Mutating a minibinder against a DUF3168 domain-containing protein

The target, from Facklamia hominis, has this sequence: MTPTRAVFRQLFKIANDLMDTYDYLPNAEAKYPFCFVEHGRNTKMQNSDLMGTVSIMVHWFCARKQISETDQKVAKFHDALVSIDSFLPYHMQLIKWVDRPQPEAPDSPGIAHFIAEVEISYTRKEV

The starting design is a 64-residue minibinder: SNYIFDYESPEYKEAMAKLEKYGKKVTRKNLKEFRKIHEEIIKALRKKDYKKASEALEKLEELF

Predicted starting complex, target first:
């Protein structure tokens, strides 16, 4: 399993344990609130599979009445990343978290959108 | 909100640059020690304990 895929799967598992989560942006029939985890970009594979970083954007969408509930789940996701570890063949560490509150989109009135830019450093587990 | 790092601090920026620089030099022989030092740096930066972060960065440099 590539480091990029391993980091994605770990973040997806964490998000999916907290709420409905997708690896694509679902259509308008999806029920709010939900999380959308983008597939990762390996920003740098510094040393093959021994060491590197993966960047992943994570999105949350909720109705206005669900903002407090969703914010709490975002905080729980963040806390889980602070102590991240994986059953996969990589140790993982959160090295960047930048949240970007988004205004309500004109085409989606009453829908709040939360974004976090997440960077994870990985190192190969010992064999 | 929970900002886990001071991203604008020179200490954070230096640590990230050095972890990138020395990460390129990691081998299977020093991987375990590198990982321990890397975790120590990140934990210190999270607590904004820049004295401990600096001490761990010295260990990182000494490994190579």
């Amino acid at each position: 399993m590539t480091p990029t895929r391993a980091v994605f799967r770990q973040l997806f598992k964490i998000a999916n344990d907290l709420m409905d989560t997708y690896d694509y942006l679902p259509n308008a029939e999806a029920k709010y609130p939900f999380c959308f985890v983008e597939h990762g970009r390996n920003t740098k594979m510094q040393n093959s599979d021994l060491m590197g970083t993966v960047s992943i954007m994570v999105h949350w969408f909720c109705a206005r009445k669900q903002i407090s509930e969703t914010d709490q789940k975002v905080a729980k996701f963040h806390d889980a990343l602070v102590s991240i570890d994986s059953f996969l063949p990589y140790h993982m560490q959160l090295i960047k978290w930048v949240d970007r509150p988004q205004p309500e989109a004109p085409d989606s009135p009453g829908i709040a959108h939360f974004i976090a830019e997440v960077e994870i450093s990985y190192t190969r587990k010992e064999v | 909100s929970n900002y886990i790092f001071d991203y604008e601090s020179p200490e954070y920026k230096e640590a990230m640059a050095k972890l990138e620089k020395y990460g390129k030099k990691v081998t299977r022989k020093n991987l375990k020690e590198f990982r321990k030092i890397h975790e120590e740096i990140i934990k210190a930066l999270r607590k904004k304990d820049y004295k401990k972060a600096s001490e761990a960065l010295e260990k990182l440099e000494e490994l190579f």

The site is mostly strand, covering target M45, N47, L50 and M51, the stretch from H91 to W97, and S121 to R124. Beside these lie helical H78 and V82 and the loop residues K44 and E126. The binder meets this surface with an N-terminal loop, helix 1, a connecting loop and helix 2. All structures and binding effects described here come from computation, and none has been measured.

Each step mutates the best design so far and is compared with it. Residues belong to the binder unless marked as the target's.

Step 1. R28K changes a connecting-loop arginine that rests on target L50, and E39L changes a helix 2 glutamate lying against target Q93. Predicted binding is essentially unchanged, and the starting design stays. K28 only grazes target L50, while L39 keeps the contact with target Q93. That contact apparently does not require an acid.

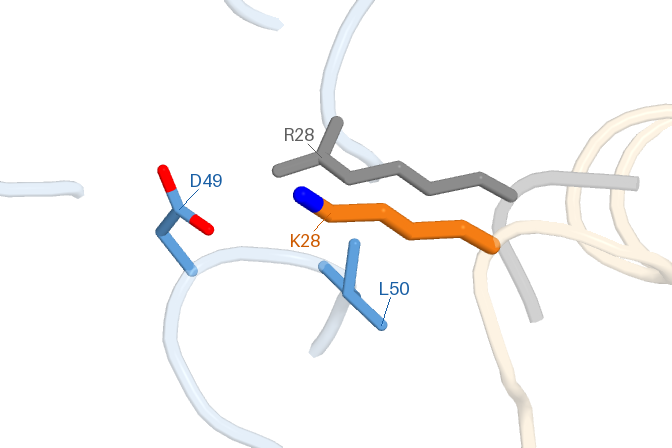
R28K is shown near target D49 and L50, with the old side chain gray, the new one orange and target residues blue. These views use one predicted model apiece and draw its polar contacts as dashes; the discussion ignores those that don't recur across predictions.

Step 2. E20Q removes the charge from a helix 1 glutamate that brushes target K44, and E39H replaces the glutamate against target Q93. Predicted affinity is lower, so neither is kept. The variant cannot be placed on the target with confidence, which leaves no new contacts to interpret and no way to divide the blame.

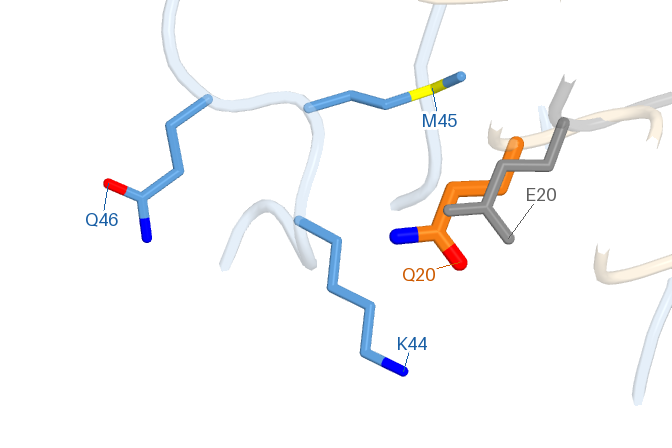
E20Q is shown with target K44, M45 and Q46.

Step 3. V26A shortens a connecting-loop valine whose backbone hydrogen-bonds to target N47. The calculation disfavors it, and valine stays. No reliable binding pose emerges. Alanine has the same backbone atoms, so the branched side chain may help hold the loop in a shape that presents them.

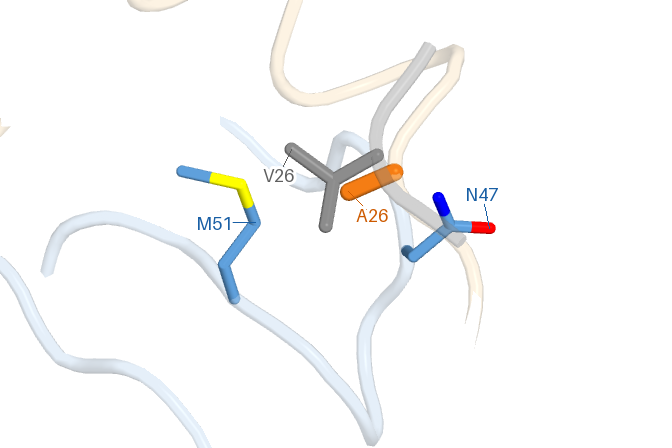
V26A is shown with target N47 and M51.

Step 4. R35A removes a long, charged helix 2 side chain that leans on target H91. Predicted binding is improved, and this becomes the best design so far. A35 makes only light contact with target H91 and T123. A small residue probably lets the helix settle against the strands, and alanine also favors helix formation. Less contact from one residue can make for a better interface overall.

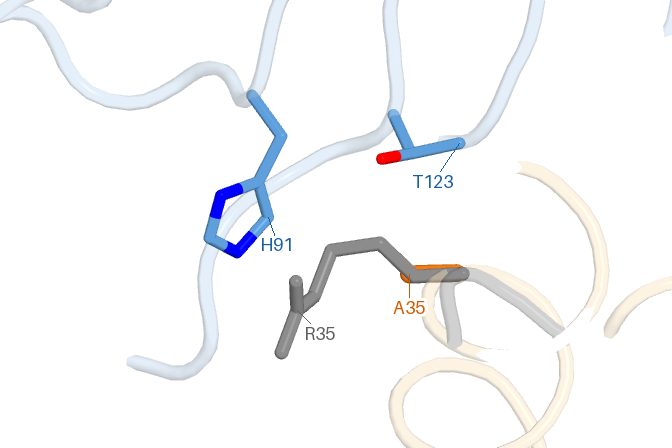
R35A is shown with target H91 and T123.

Step 5. E20D and K24T both alter helix 1. In the current model, E20 forms a salt bridge with target K44 and touches target Q46, while K24 touches target Q46 and hydrogen-bonds through its backbone to target N47. Predicted affinity is about the same, and the pair is not adopted. D20 keeps the salt bridge and T24 the backbone bond. Both lose contact with target Q46, which therefore seems dispensable.

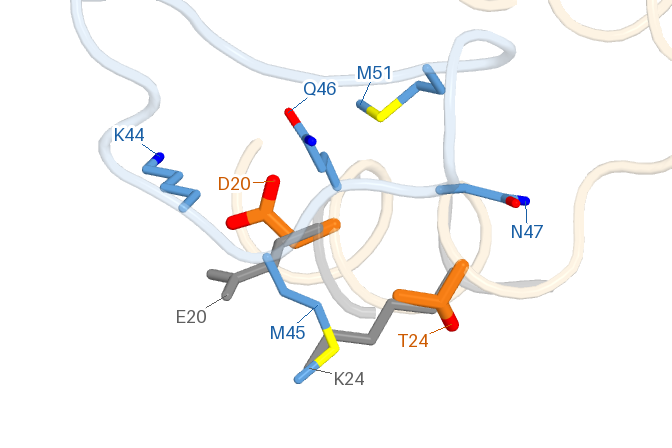
E20D and K24T are shown with target K44, M45, Q46, N47 and M51.

Step 6. R46K exchanges one positive side chain for another where helix 2 lies against target V82. Predicted binding is unchanged within the limits of the comparison, so arginine remains. K46 hydrogen-bonds to the backbone of target V82. The new bond may simply offset the lost arginine contact.

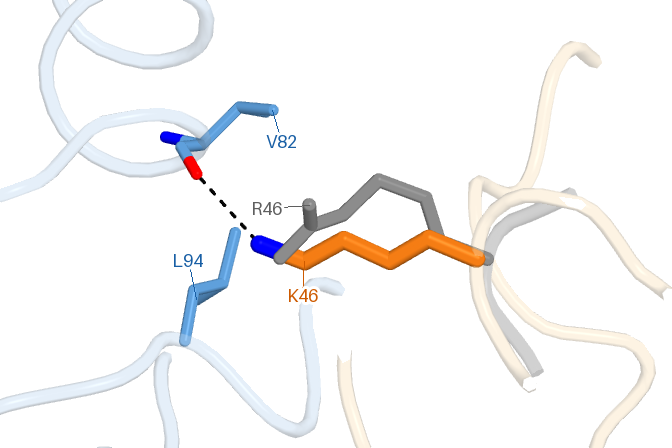
R46K is shown with target V82 and L94.

Step 7. F5V shrinks an N-terminal loop residue that covers target L94 and I95. K24E reverses the charge of the lysine that touches target Q46 and bonds to target N47. Predicted binding is reduced, and both are dropped. V5 has no lasting contact with the target, and neighboring I4 loses target L94, while E24 keeps its backbone bond. Valine may be too short to reach this hydrophobic patch, although the charge reversal could also contribute.

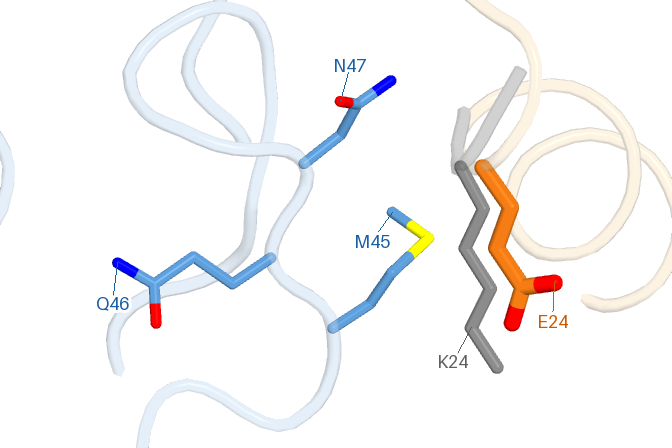
K24E is shown with target M45, Q46 and N47.

Step 8. R28D replaces an arginine that rests on target L50, close to the like charge of target R124. E39K reverses the charge beside target Q93. The calculation favors the pair, and both are carried forward. D28 forms a salt bridge with target R124, K39 lies against target Q93, and A35 now sits firmly on target T123. Turning repulsion into attraction is a plausible explanation, but the gain could just as well come from K39.

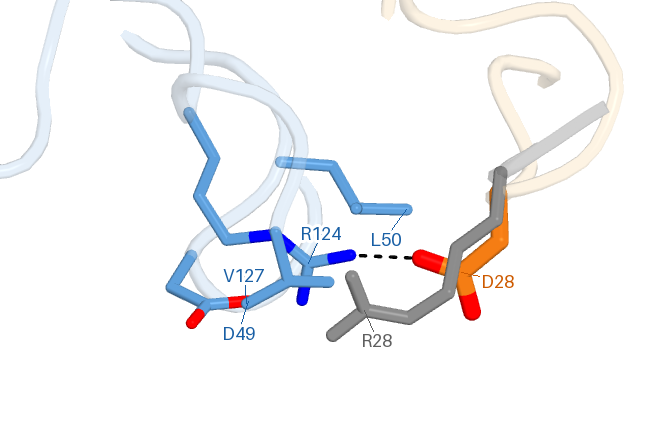
R28D is shown with target D49, L50, R124 and V127.

Step 9. E20R puts a positive charge in place of the glutamate, which now lies against target M45. Predicted affinity is lower, and glutamate stays. R20 sits against the like-charged target K44. The backbone bonds from G23 and K24 to target N47 disappear, and K24 moves from target M45 to target Q46. Repulsion probably nudges the end of helix 1 out of position.

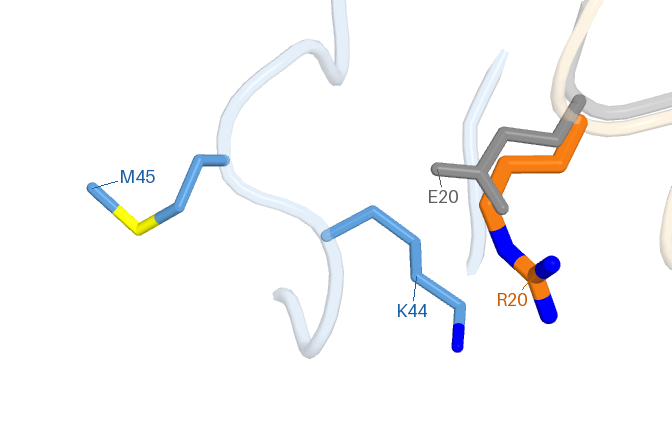
E20R is shown with target K44 and M45.

Step 10. D28R restores the original arginine in place of the aspartate paired with target R124. I37L changes a helix 2 residue with no regular target contact. Predicted binding is improved, and both mutations enter the best design so far. R28 returns to target L50, L37 still has no regular contact, and H38 gains contact with target M51. The salt bridge is evidently not essential. Leucine may steady the helix from within, but its contribution cannot be separated from that of R28.

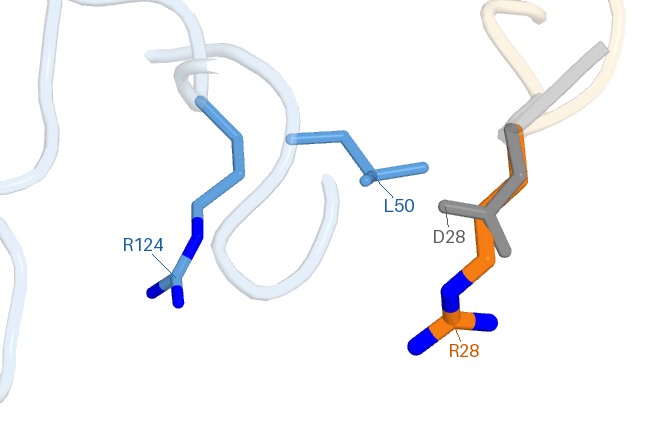
D28R is shown with target L50 and R124.

Step 11. E20A trims the glutamate lying against target K44 and M45. V26A trims the valine that bonds to target N47 and here also touches target L50. Predicted affinity is much lower, and both are discarded. A20 retains only target M45, and A26 only its backbone bond. Further away, I4 loses target V82, K32 loses target E126 and H38 loses target M51. The whole interface seems to loosen. V26A is unfavorable alone in step 3, so it probably bears some of the blame.

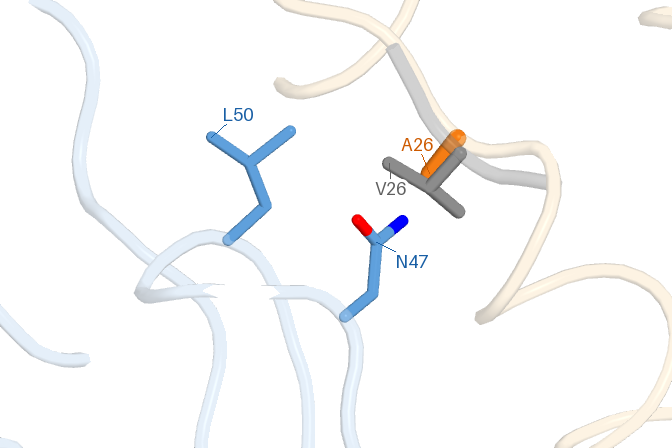
V26A is shown with target N47 and L50.

Step 12. K39R keeps the positive charge on the helix 2 residue against target Q93. The mutation is disfavored by the calculation, so lysine stays. R39 still touches target Q93, and it also reaches target H91 and hydrogen-bonds to it. These added contacts do not explain the result, a reminder that an extra hydrogen bond need not raise predicted affinity.

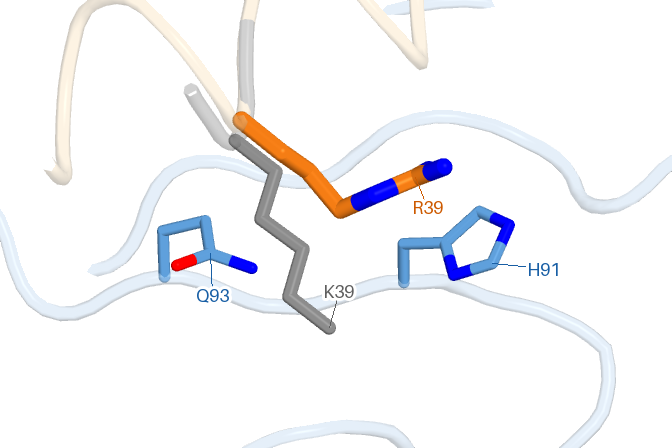
K39R is shown with target H91 and Q93.

Step 13. L19A shortens a helix 1 leucine that just reaches target M51. H38Q replaces a helix 2 histidine that fits against target M51, Q93 and S121 and hydrogen-bonds to that serine. Predicted binding is sharply reduced, and neither is kept. Q38 preserves the hydrogen bond but not the packing, and A19 loses touch with the target. The binder shifts: I4 and F5 lose their hydrophobic contacts, Y3 meets target A75, and Y7 reaches target H78 and L94. The histidine ring, the leucine or both probably help seat the helices.

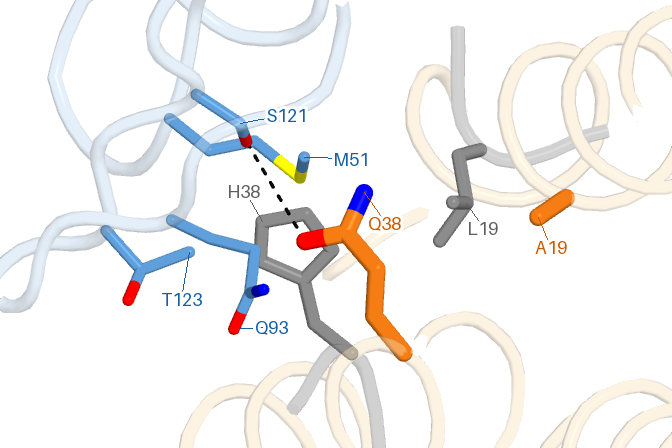
H38Q and L19A are shown with target M51, Q93, S121 and T123.

Step 14. F5I replaces the aromatic ring over target L94 and I95, and R46Q removes the charge beside target V82. Predicted affinity is higher, and this pair is carried forward. I5 touches target L94 and I95 only lightly, and Q46 hydrogen-bonds to the backbone of target V82. Y7 gains contact with target W97, while I4 leaves target V82 and L94. The loop may have found a better resting place. Lysine makes a bond to the same backbone in step 6 without a predicted gain, so that bond alone is an unlikely explanation.

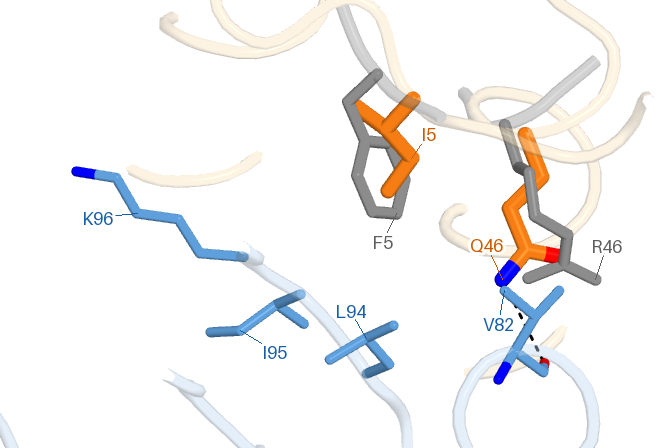
F5I and R46Q are shown with target V82, L94, I95 and K96.

Step 15. K24I replaces the lysine that lies along target M45 and bonds to target N47. I42L changes the branching of a helix 2 residue against target Q93 and I95. The calculation strongly disfavors the pair, and both are dropped. No dependable pose is found. Either the end of helix 1 or the fit at position 42 could be disturbed. Branching at position 24 is unlikely to be the whole cause, since threonine is tolerated there in step 5.

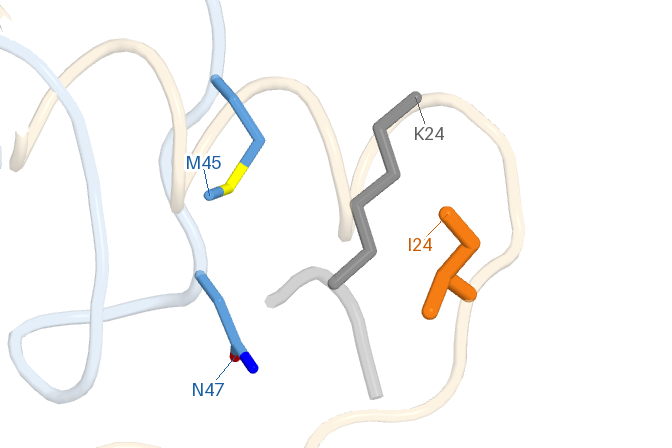
K24I is shown with target M45 and N47, with the variant laid onto the earlier design's pose.

Step 16. K32H changes the helix 2 lysine beside target E126, and I42T puts a smaller, polar residue in place of the isoleucine against target Q93 and I95. Predicted affinity falls steeply, so the best design so far stands. H32 makes no lasting contact, T42 only skims target Q93 and L94, and R28 comes near the like charge of target R124. Losing a positive charge beside an acid and losing hydrophobic contact with target I95 could each be costly.

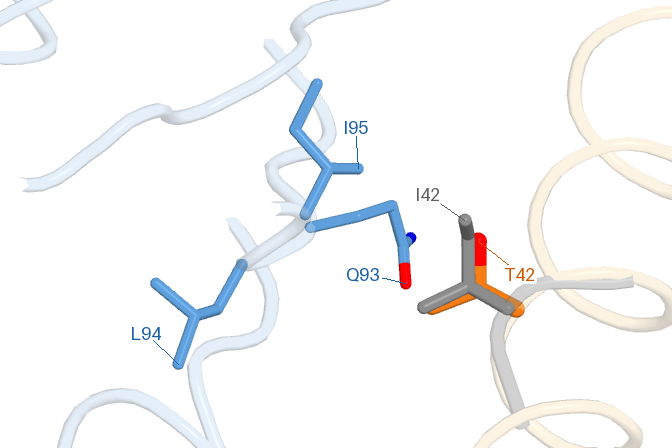
I42T is shown with target Q93, L94 and I95.

Step 17. I5L alters the loop residue that lightly touches target L94 and I95, and E20V replaces the glutamate against target M45. Predicted binding is greatly reduced, and neither is adopted. L5 rests on target I95, Y7 reaches target V98, and V20 lies against target K44 and Q46. K24 loses both target M45 and its bond to target N47. The resemblance to step 9 suggests that losing the acid unsettles this end of helix 1, though I5L may share the cost.

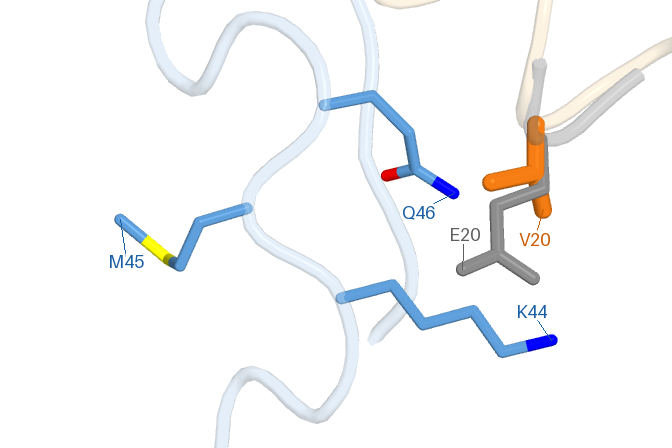
E20V is shown with target K44, M45 and Q46.

Step 18. Y7F removes the hydroxyl from a loop tyrosine that lies against target K96 and W97 and hydrogen-bonds to the backbone of target W97. A35S adds a hydroxyl to the alanine on target T123. Predicted affinity is lower, and both are set aside. F7 gives up the tyrosine's contacts and only grazes target V98. S35 hydrogen-bonds to target T123, which H38 also reaches, while L31 loses target L50. The tyrosine hydroxyl probably anchors the loop, but the serine is not tested alone.

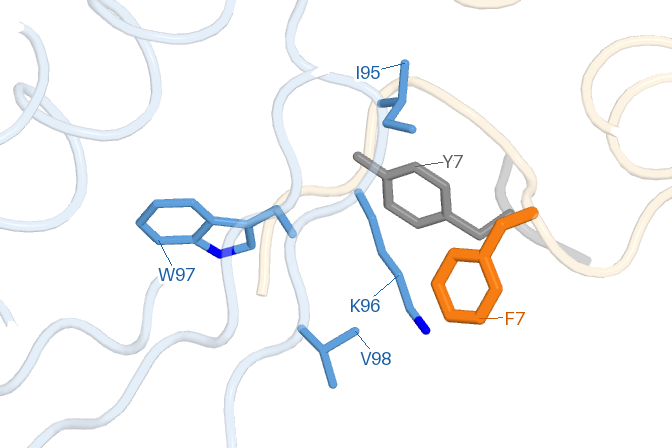
Y7F is shown with target I95, K96, W97 and V98.

Step 19. A35R returns the original arginine in place of the alanine on target T123. The calculation strongly disfavors it, and alanine stays. R35 touches target H91 and T123 and hydrogen-bonds to the backbone of target R124. L31 gains target T123, but F34 loses it, and H38 loses target Q93 and its bond to target S121. In agreement with step 4, the large side chain seems to make its own contacts at its neighbors' expense.

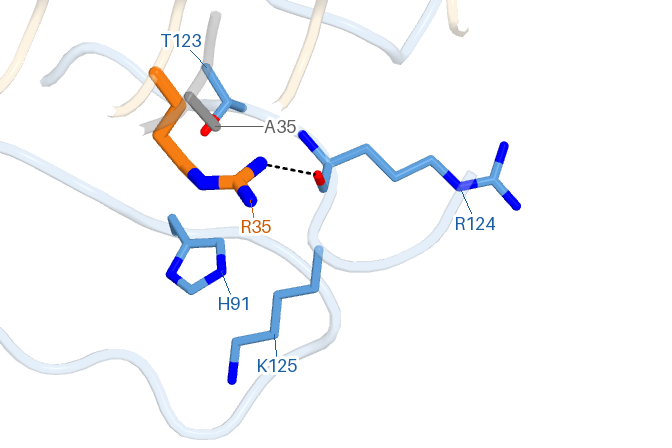
A35R is shown with target H91, T123, R124 and K125.

The best design overall is the one from step 14, carrying F5I, R35A, I37L, E39K and R46Q. Its predicted binding is greatly improved over the start, and its interface is modelled with confidence. Its sequence is: SNYIIDYESPEYKEAMAKLEKYGKKVTRKNLKEFAKLHKEIIKALQKKDYKKASEALEKLEELF

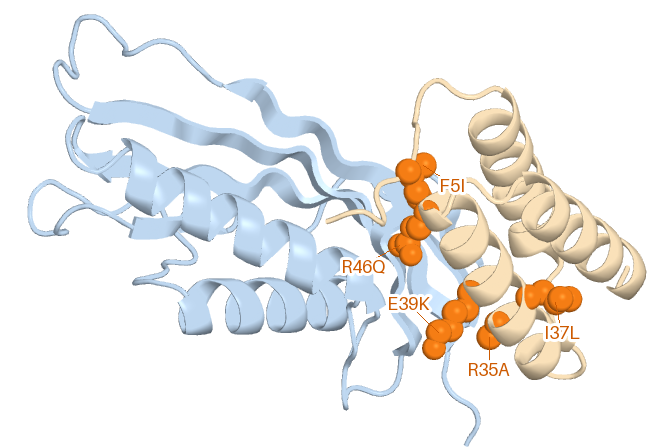
The final complex shows the target in pale blue and the binder in pale orange, with side chains that differ from the start as orange spheres.

The predictions favor a binder whose helix 2 lies close against the target's strands. Hydrophobic L31 covers target L50 and R124, F34 covers target M51 and T123, and I42 covers target Q93 and I95. H38 combines packing with a hydrogen bond to target S121. Among them, position 35 does best as alanine, and its advantage over arginine is the clearest result, tested alone in both directions. Lysine is preferred to arginine at 39. R28 on target L50, K32 beside target E126 and Q46 at target V82 complete this face, with weaker evidence for each.

Hydrogen bonds hold the flanks. The tyrosines Y7 and Y12 bond to the backbone of target W97 and I95, with M16 also against target I95, while the backbones of G23, K24 and V26 engage target N47. The calculations favor keeping valine at 26, an acid at 20 near target K44, and isoleucine at 5 together with Q46.

They argue against arginine at 20, 35 or 39 and alanine at 26. Replacing Y7, L19, K32, H38 or I42 also looks risky, although those mutations are only tried in pairs. Throughout, the predictions favor side chains that preserve their neighbors' fit over those that merely add contacts.